Our target is UPF0235 protein DDZ37_03685, from Spirochaetota.

Target sequence: MKRSSSQCWVERGTAIVRDDLDAKLRYLGPALRQEKEGTVLAVTVLPHASQNVVAGFRNGRLLVKVSTAPEKGKANEAVLELVAEFLGIAPSALRLLRGQTSRNKFILLQRIG

Starting minibinder sequence: SPKVEEFVREGKEYVKELKKAENPEEGFLSAYRRLKSTMERLHAELKSEGDIEAAREVLFEYFQVSNELKKILREKLAQ

The two are predicted to dock like this:
């Protein structure tokens, strides 16, 4: 199955994709930190959601809801997927730096611009 | 914030315009460009006023309206 709308989007939507990413990084502002490894995003994970969803911004951190316990490996994978989807980038552009067993996670943005 | 309310109101109008558009792709690009322009203006104004929370709200609302425009475009292209 071809992503026919996505091929059209790639050719005409390159500027839209970049504009959206720029706006999302501006939204995330206080949750972004410059560290030795690069740009790091601070995330708070809330458990017991019916779905995995980016829920907003709170207390200088991106708020993410997941259905699994935040200290489990499944939660980490879900969080990386959600953040990648929110930013419109490949999950391989993200790496969990800290908080593998914590609700408070820190994600490295490896190659976003 | 009156500027956040203005943005929400304008976003709703852009959604309505896209729903009526004869050419969905041209309608989408027109609505998207105006939405982005309005967001940039209001975000800059709110930042210059020191209202950082409202500026962030404009960005969040921008994502919601942008996603709605994309959803409408997909629906129209799918018939």
């Amino acid at each position: 199955m071809k992503r026919s709308s996505s091929q059209c989007w790639v050719e005409r939507g390159t500027a839209i994709v970049r504009d959206d990413l720029d706006a999302k990084l501006r939204y995330l502002g206080p949750a972004l930190r410059q560290e030795k490894e690069g740009t790091v995003l601070a995330v708070t994970v809330l458990p017991h959601a019916s779905q995995n969803v980016v829920a907003g911004f709170r207390n200088g951190r991106l708020l993410v809801k997941v259905s699994t316990a935040p200290e489990k490996g499944k939660a980490n994978e879900a969080v990386l997927e959600l953040v990648a989807e929110f930013l419109g980038i490949a999950p391989s552009a993200l790496r969990l730096l800290r908080g593998q067993t914590s609700r408070n996670k820190f994600i490295l943005l490896q190659r976003i611009g | 914030s009156p500027k956040v309310e203005e943005f929400v109101r304008e976003g709703k109008e852009y959604v309505k315009e896209l729903k009526k558009a004869e050419n969905p792709e041209e309608g989408f690009l027109s609505a998207y460009r105006r939405l982005k322009s309005t967001m940039e203006r209001l975000h800059a104004e709110l930042k210059s006023e020191g209202d950082i929370e409202a500026a962030r709200e404009v960005l969040f609302e921008y994502f919601q309206v942008s996603n709605e425009l994309k959803k409408i475009l997909r629906e129209k292209l799918a018939q």

Everything we say about binding is inferred from predicted structures, and nothing has been measured.

## Mutant 1

We begin with two swaps on the binder's third helix, Y62F and F63W. For binding to the target, the pair is predicted to be detrimental. Originally, Y62 hydrogen-bonds to target D20, while F63 nestles among target A23, K24, Y27 and F86. The mutant cannot be placed reliably, perhaps because of the missing hydroxyl or the bulkier tryptophan. The starting design remains our parent sequence.

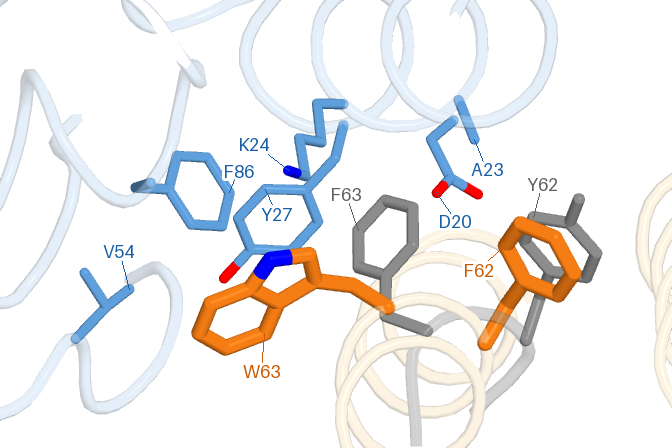
F63W and Y62F near target D20, K24, Y27 and F86, with old side chains gray, new ones orange and target residues blue. The close-ups each come from a single predicted structure, whose polar contacts are dashed; the text goes by what most predictions agree on, which may be fewer bonds.

## Mutant 2

In this model, F63L with S66R appears to leave the binder worse at binding the target. Leucine keeps the neighbors of F63, though it offers less surface. R66 forms a salt bridge with target D20, but also brings its positive charge near target K24. Either drawback could outweigh the bridge.

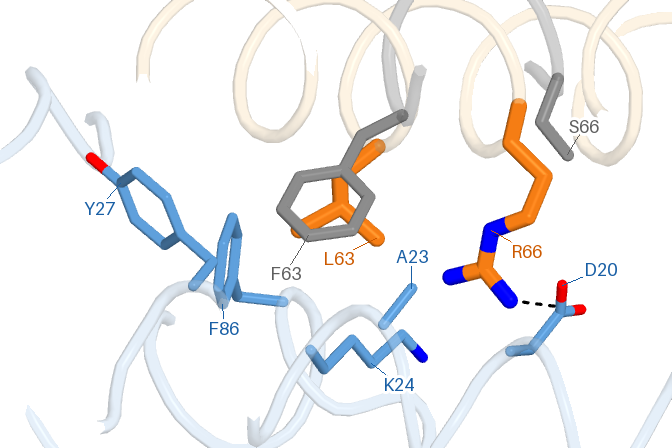
F63L and S66R beside target D20, A23, K24, Y27 and F86.

## Mutant 3

The thing to know about R56E with L59M is that it strengthens the predicted interaction with the target. R56 lies against target Y27, P30 and F57 and hydrogen-bonds to the Y27 backbone, whereas glutamate only grazes Y27. Methionine at 59 keeps target Y27 but lets go of R26.

The binder shifts: its E40 and H43 also release target R26, while its Y32 settles against target D20, F60 reaches target A55, and N67 hydrogen-bonds to target K24. This new seating may explain the gain. Both swaps enter the parent sequence.

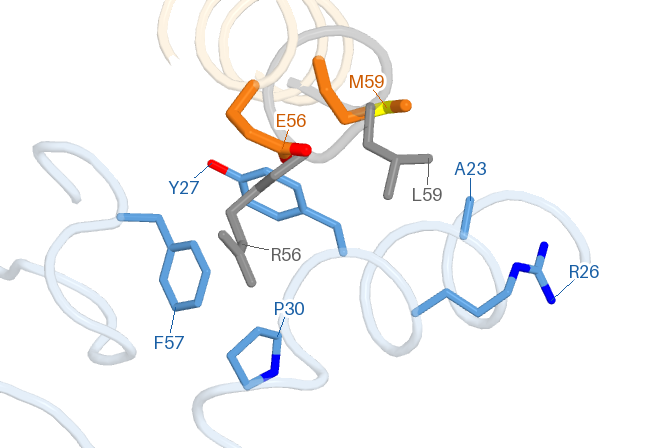
R56E and L59M with target R26, Y27, P30 and F57.

## Mutant 4

For binding to the target, S66R with E68K is predicted to be strongly detrimental. In the parent sequence, S66 hydrogen-bonds to target D20, and E68 has no lasting partner. We have replaced a small hydrogen-bonding group and added considerable positive charge. No trustworthy pose emerges, so we cannot say which matters.

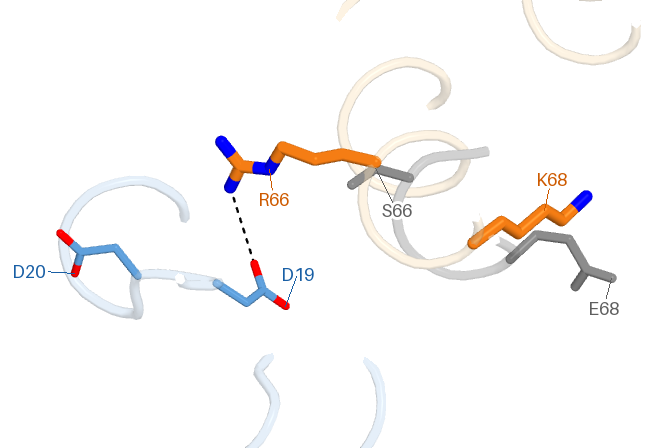
S66R and E68K, shown with target D19 and D20.

## Mutant 5

In this model, M59F with L77M appears to leave the binder much worse at binding. M59 rests on target Y27, while L77, at the end of the third helix, brushes target W9. A rigid ring may fit poorly where flexible methionine sits, but the mutant's placement is too uncertain to tell.

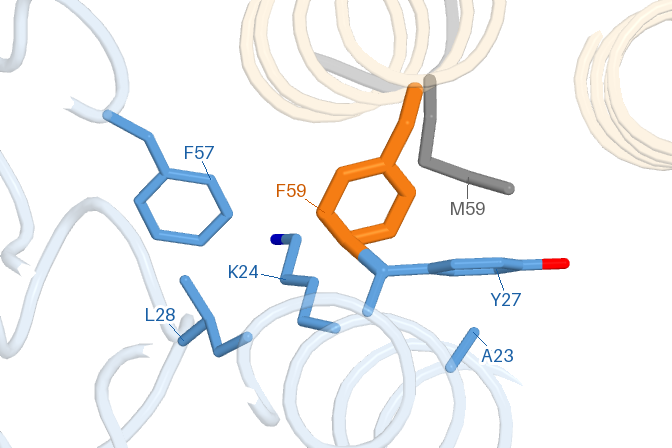
M59F near target A23, K24, Y27, L28 and F57.

## Mutant 6

The thing to know about Y62R with L73D is that it weakens the predicted interaction. Binder position 62 stays peripheral, while 73 trades packing against target W9 for a salt bridge with target R12. The binder moves, and its Y32 hydrogen bond switches from target D20 to D19. The new charge pair may not repay the lost nonpolar contact.

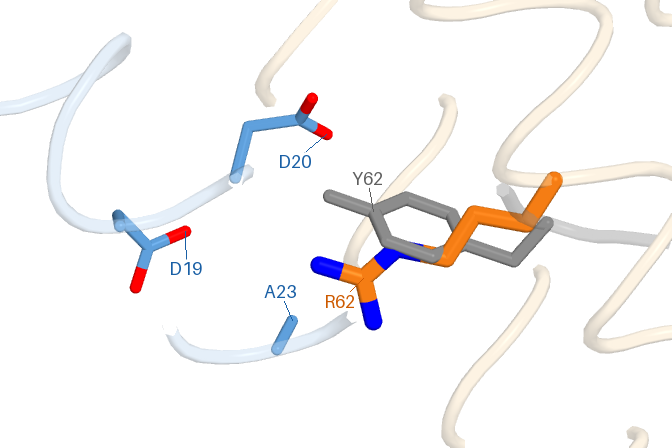
Y62R beside target D19, D20 and A23.

## Mutant 7

For binding to the target, combining E5R, S66R and K70F is expected to be highly detrimental. E5, on the first helix, makes no regular target contact. S66 hydrogen-bonds to target D20 and K70 forms a salt bridge with it, so two of that aspartate's partners change together. Without a dependable pose, we cannot see what replaces them.

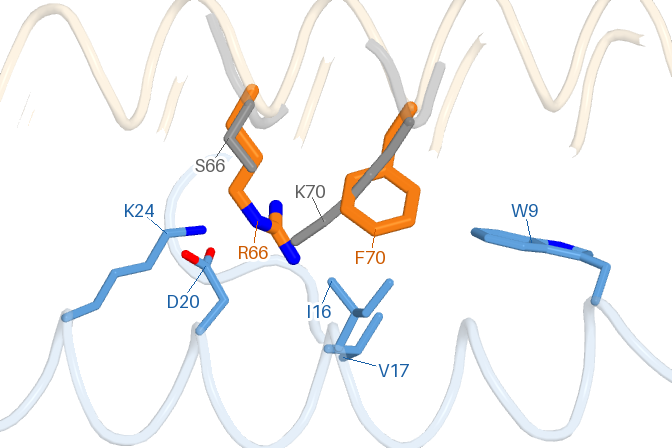
K70F and S66R with target I16, V17, D20 and K24.

## Mutant 8

In this model, M59H, F60L and F63H together appear to leave the binder far worse at binding. All three original residues press against target Y27, and both phenylalanines also meet target F86. The mutant finds no convincing position. Plausibly, two polar histidines are a poor match for this largely hydrophobic patch.

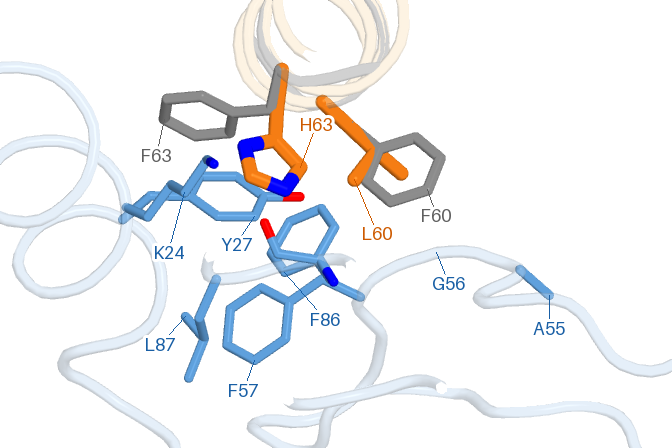
F63H and F60L, laid onto the parent's pose, near target K24, Y27, A55 and F86.

## Mutant 9

The thing to know about R33Y with L77F is that it leaves predicted binding about where it was. Y33 removes a positive charge near target R12, though it only skims target I16. F77 sits more fully against target W9, and binder E53 gains a salt bridge with target R58. These contacts look helpful and do not explain the tie. We keep the parent sequence.

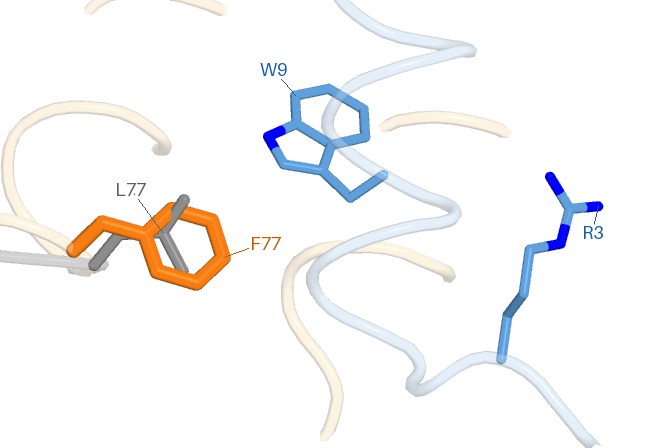
L77F with target R3 and W9.

## Mutant 10

For binding to the target, F60W with L73E is predicted to be very detrimental. F60 fits among target Y27, V54, A55, G56 and F86. Tryptophan leaves the first three and reaches target L28, F57 and L62, while E73 gives up leucine's contact with target W9. The binder shifts, and although its second helix gains contacts, its F63 loses target A23 and Y27. The larger ring may be displacing this hydrophobic cluster.

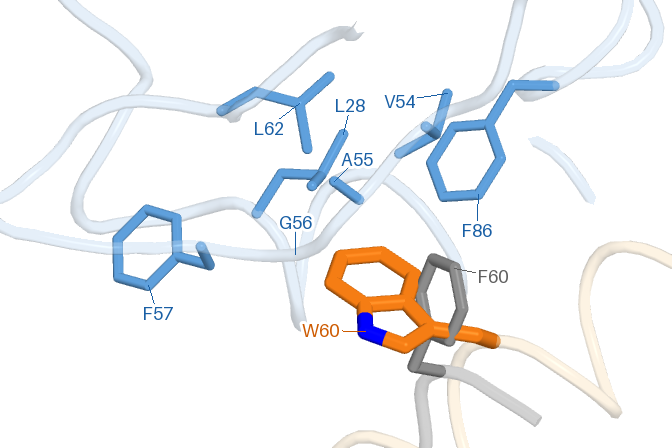
F60W among target L28, G56, F57, L62 and F86.

## Mutant 11

In this model, Y32D, F60T and A78I appear to leave the binder much poorer at binding. Y32, on the second helix, leans on target I16 and hydrogen-bonds to target D20, which an aspartate would probably repel. Threonine offers far less hydrophobic surface than F60, and A78 has no regular contact to lose. These are inferences, since the mutant's pose is unresolved.

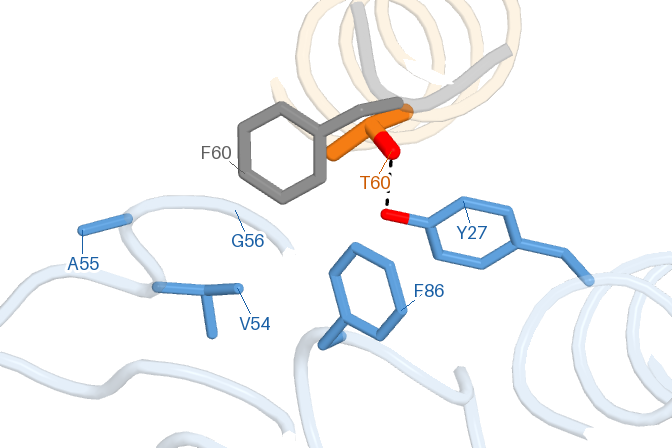
F60T near target Y27, V54, A55, G56 and F86.

## Mutant 12

The thing to know about R33Q, L77Y and A78E is that together they weaken the modelled interaction. Glutamine removes the like charge near target R12, and tyrosine lies against target W9. Neither Q33 nor E78 consistently touches the target. The contacts leave this loss unexplained.

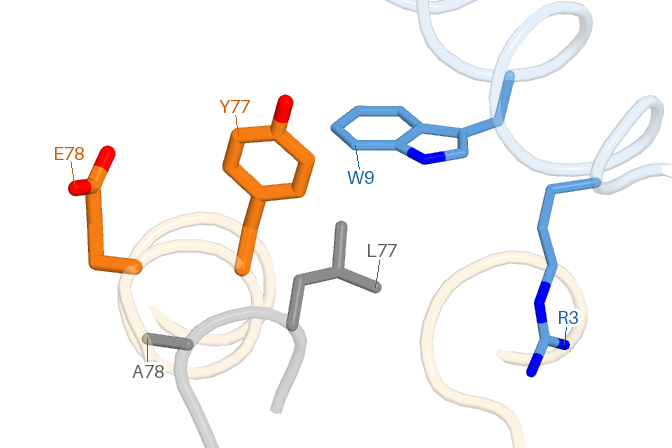
L77Y and A78E with target R3 and W9.

## Mutant 13

For binding to the target, F28Y with A78D is computed to be detrimental. Y28 keeps the ring's contacts with target W9 and I16, and position 78 stays out of the interface, but binder Y32 loses its packing against target D20. The added hydroxyl may be awkward on a nonpolar surface, or aspartate may be unfavorable at the helix's C-terminal end.

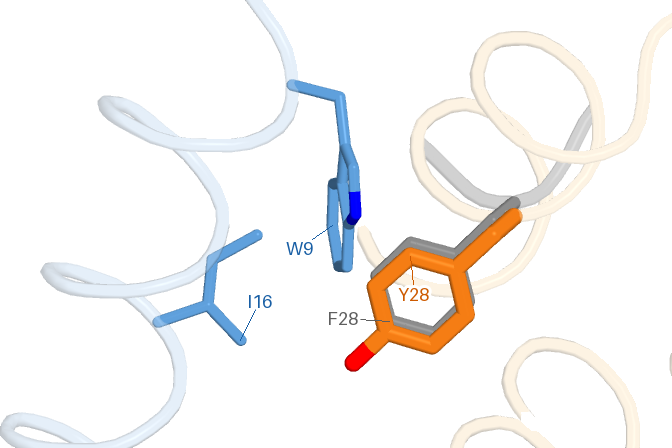
F28Y beside target W9 and I16.

## Mutant 14

In this model, F28Q, E56K and F60Y appear to leave the binder far worse at binding. Q28 abandons target W9 and I16, and Y60 keeps only target F86. K56 meets target Y27 and other contacts form as the binder moves, but K70 loses its bridge to target D20. Making two hydrophobic anchors more polar is a likely cause.

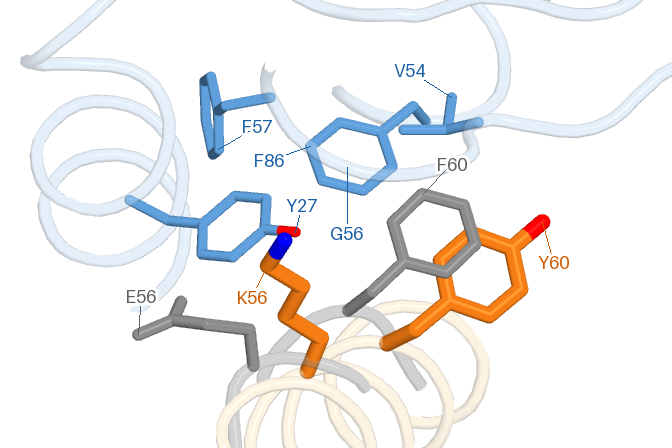
F60Y and E56K near target Y27, F57 and F86, with the old binder laid onto the new pose.

## Mutant 15

The thing to know about L77D with A78M is that it weakens the predicted interaction. Aspartate loses leucine's light touch on target W9, and M78 finds no steady partner. That fits a preference for nonpolar company around the tryptophan, though so faint a contact is a thin explanation.

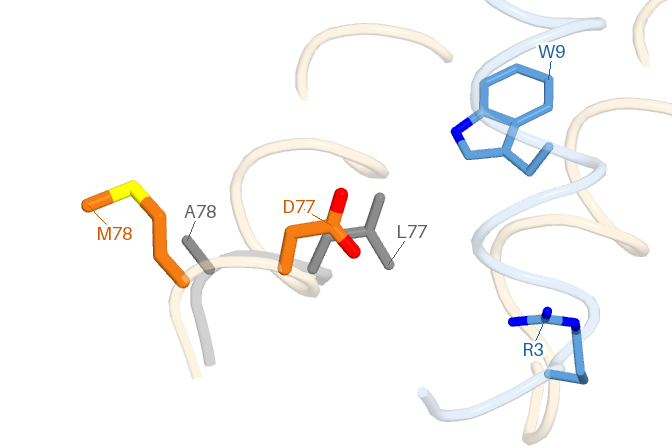
L77D and A78M, shown with target R3 and W9.

## Mutant 16

For binding to the target, F60V with L73V is expected to be detrimental. V60 retains only target F86, and V73 no longer reaches target W9. The binder slides, its Y32 and K36 engaging target D19 while its F63 loses target A23. Valine is hydrophobic, but may be too short at one or both positions.

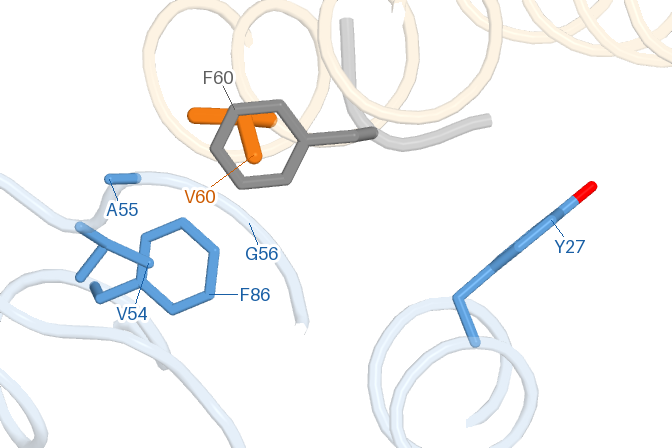
F60V with target Y27, V54, A55, G56 and F86.

## Mutant 17

In this model, Y62Q, S66R and K70F appear to leave the binder better at binding the target. R66 takes over the salt bridge to target D20 from K70. F70 covers target I16, V17 and D20, and the lysine's like charge near target K24 is gone. Q62 has no lasting contact, and binder Y32 releases target D20.

The division of labor looks sensible: arginine for the acid, a ring for the hydrophobic surface. Yet mutant 7 has the same two swaps, with E5R instead of Y62Q, so context evidently matters. All three swaps join the parent sequence.

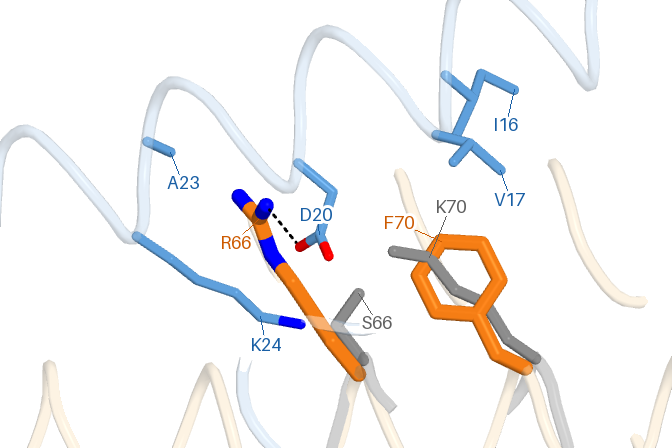
K70F and S66R beside target I16, V17, D20 and K24.

## Mutant 18

The thing to know about E10I with F60L is that it strengthens the computed interaction. Leucine keeps target Y27, V54, A55 and F86, losing only G56, and binder Y32 gains a hydrogen bond to target D19. Position 10, on the first helix, stays outside the interface. We cannot divide the credit, but leucine seems to fit, which points suspicion at the histidines in mutant 8. We carry both swaps forward.

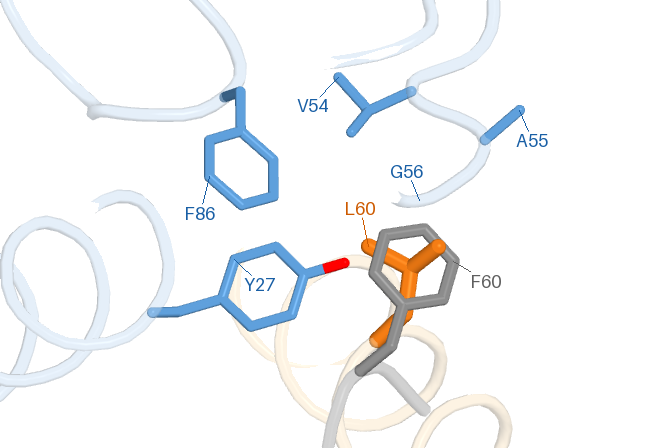
F60L among target Y27, V54, A55, G56 and F86.

## Mutant 19

For binding to the target, F63Y with R66K is predicted to be severely detrimental. F63 sits among target A23, K24, Y27 and F86, where a hydroxyl may be hard to bury. Lysine keeps the charge of R66 but lacks its forked hydrogen-bonding group for target D20. Either could matter, and no reliable pose settles the question.

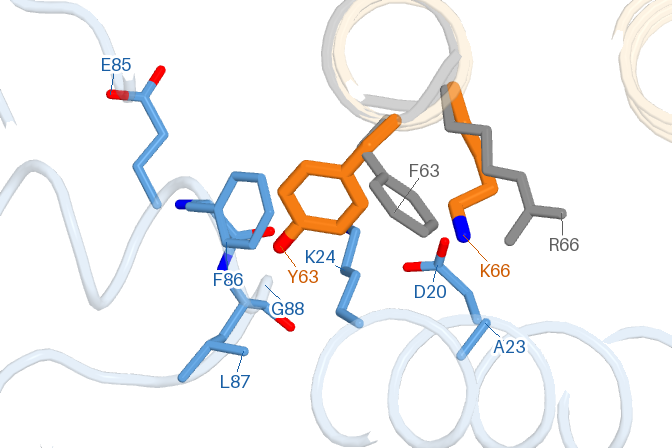
F63Y and R66K, laid onto the parent's pose, near target D20, A23, K24 and F86.

## What the predictions favor

Our best design is mutant 18, predicted to bind far better than the start. It carries E10I, R56E, L59M, F60L, Y62Q, S66R and K70F.

Final sequence: SPKVEEFVRIGKEYVKELKKAENPEEGFLSAYRRLKSTMERLHAELKSEGDIEAAEEVMLEQFQVRNELFKILREKLAQ

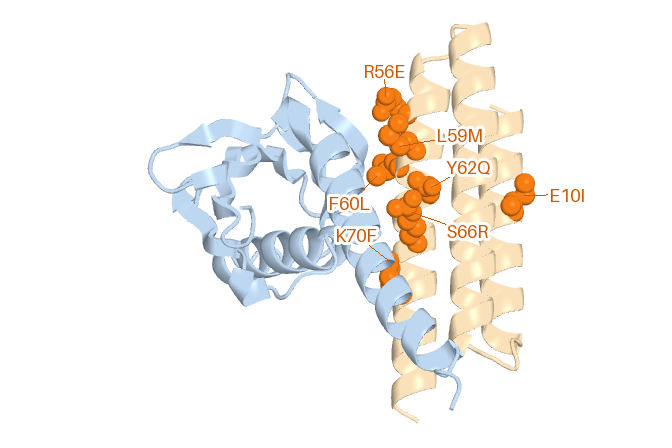
The final complex, with the target pale blue, the binder pale orange and side chains that differ from the start as orange spheres.

Swaps always come in groups here, so lessons about single positions are inferences. The predictions favor a hydrophobic cluster around target Y27 and F86: binder methionine at 59, leucine or phenylalanine at 60, and phenylalanine at 63. Beside it, binder N67 hydrogen-bonds to target K24 and the F86 backbone. Binder F28 and L29 cover target W9 and I16, while binder Y32 and K36 supply polar partners for target D19. With glutamine at 62, the predictions also favor arginine at 66 for target D20 and phenylalanine at 70 over target I16 and V17.

They argue against replacing binder F63, putting tryptophan, tyrosine, valine or threonine at 60, making 28 more polar, or placing acids at 32, 73, 77 and 78. Overall, they favor well-fitted nonpolar side chains on the target's two hydrophobic patches, with positive partners for the aspartates between them.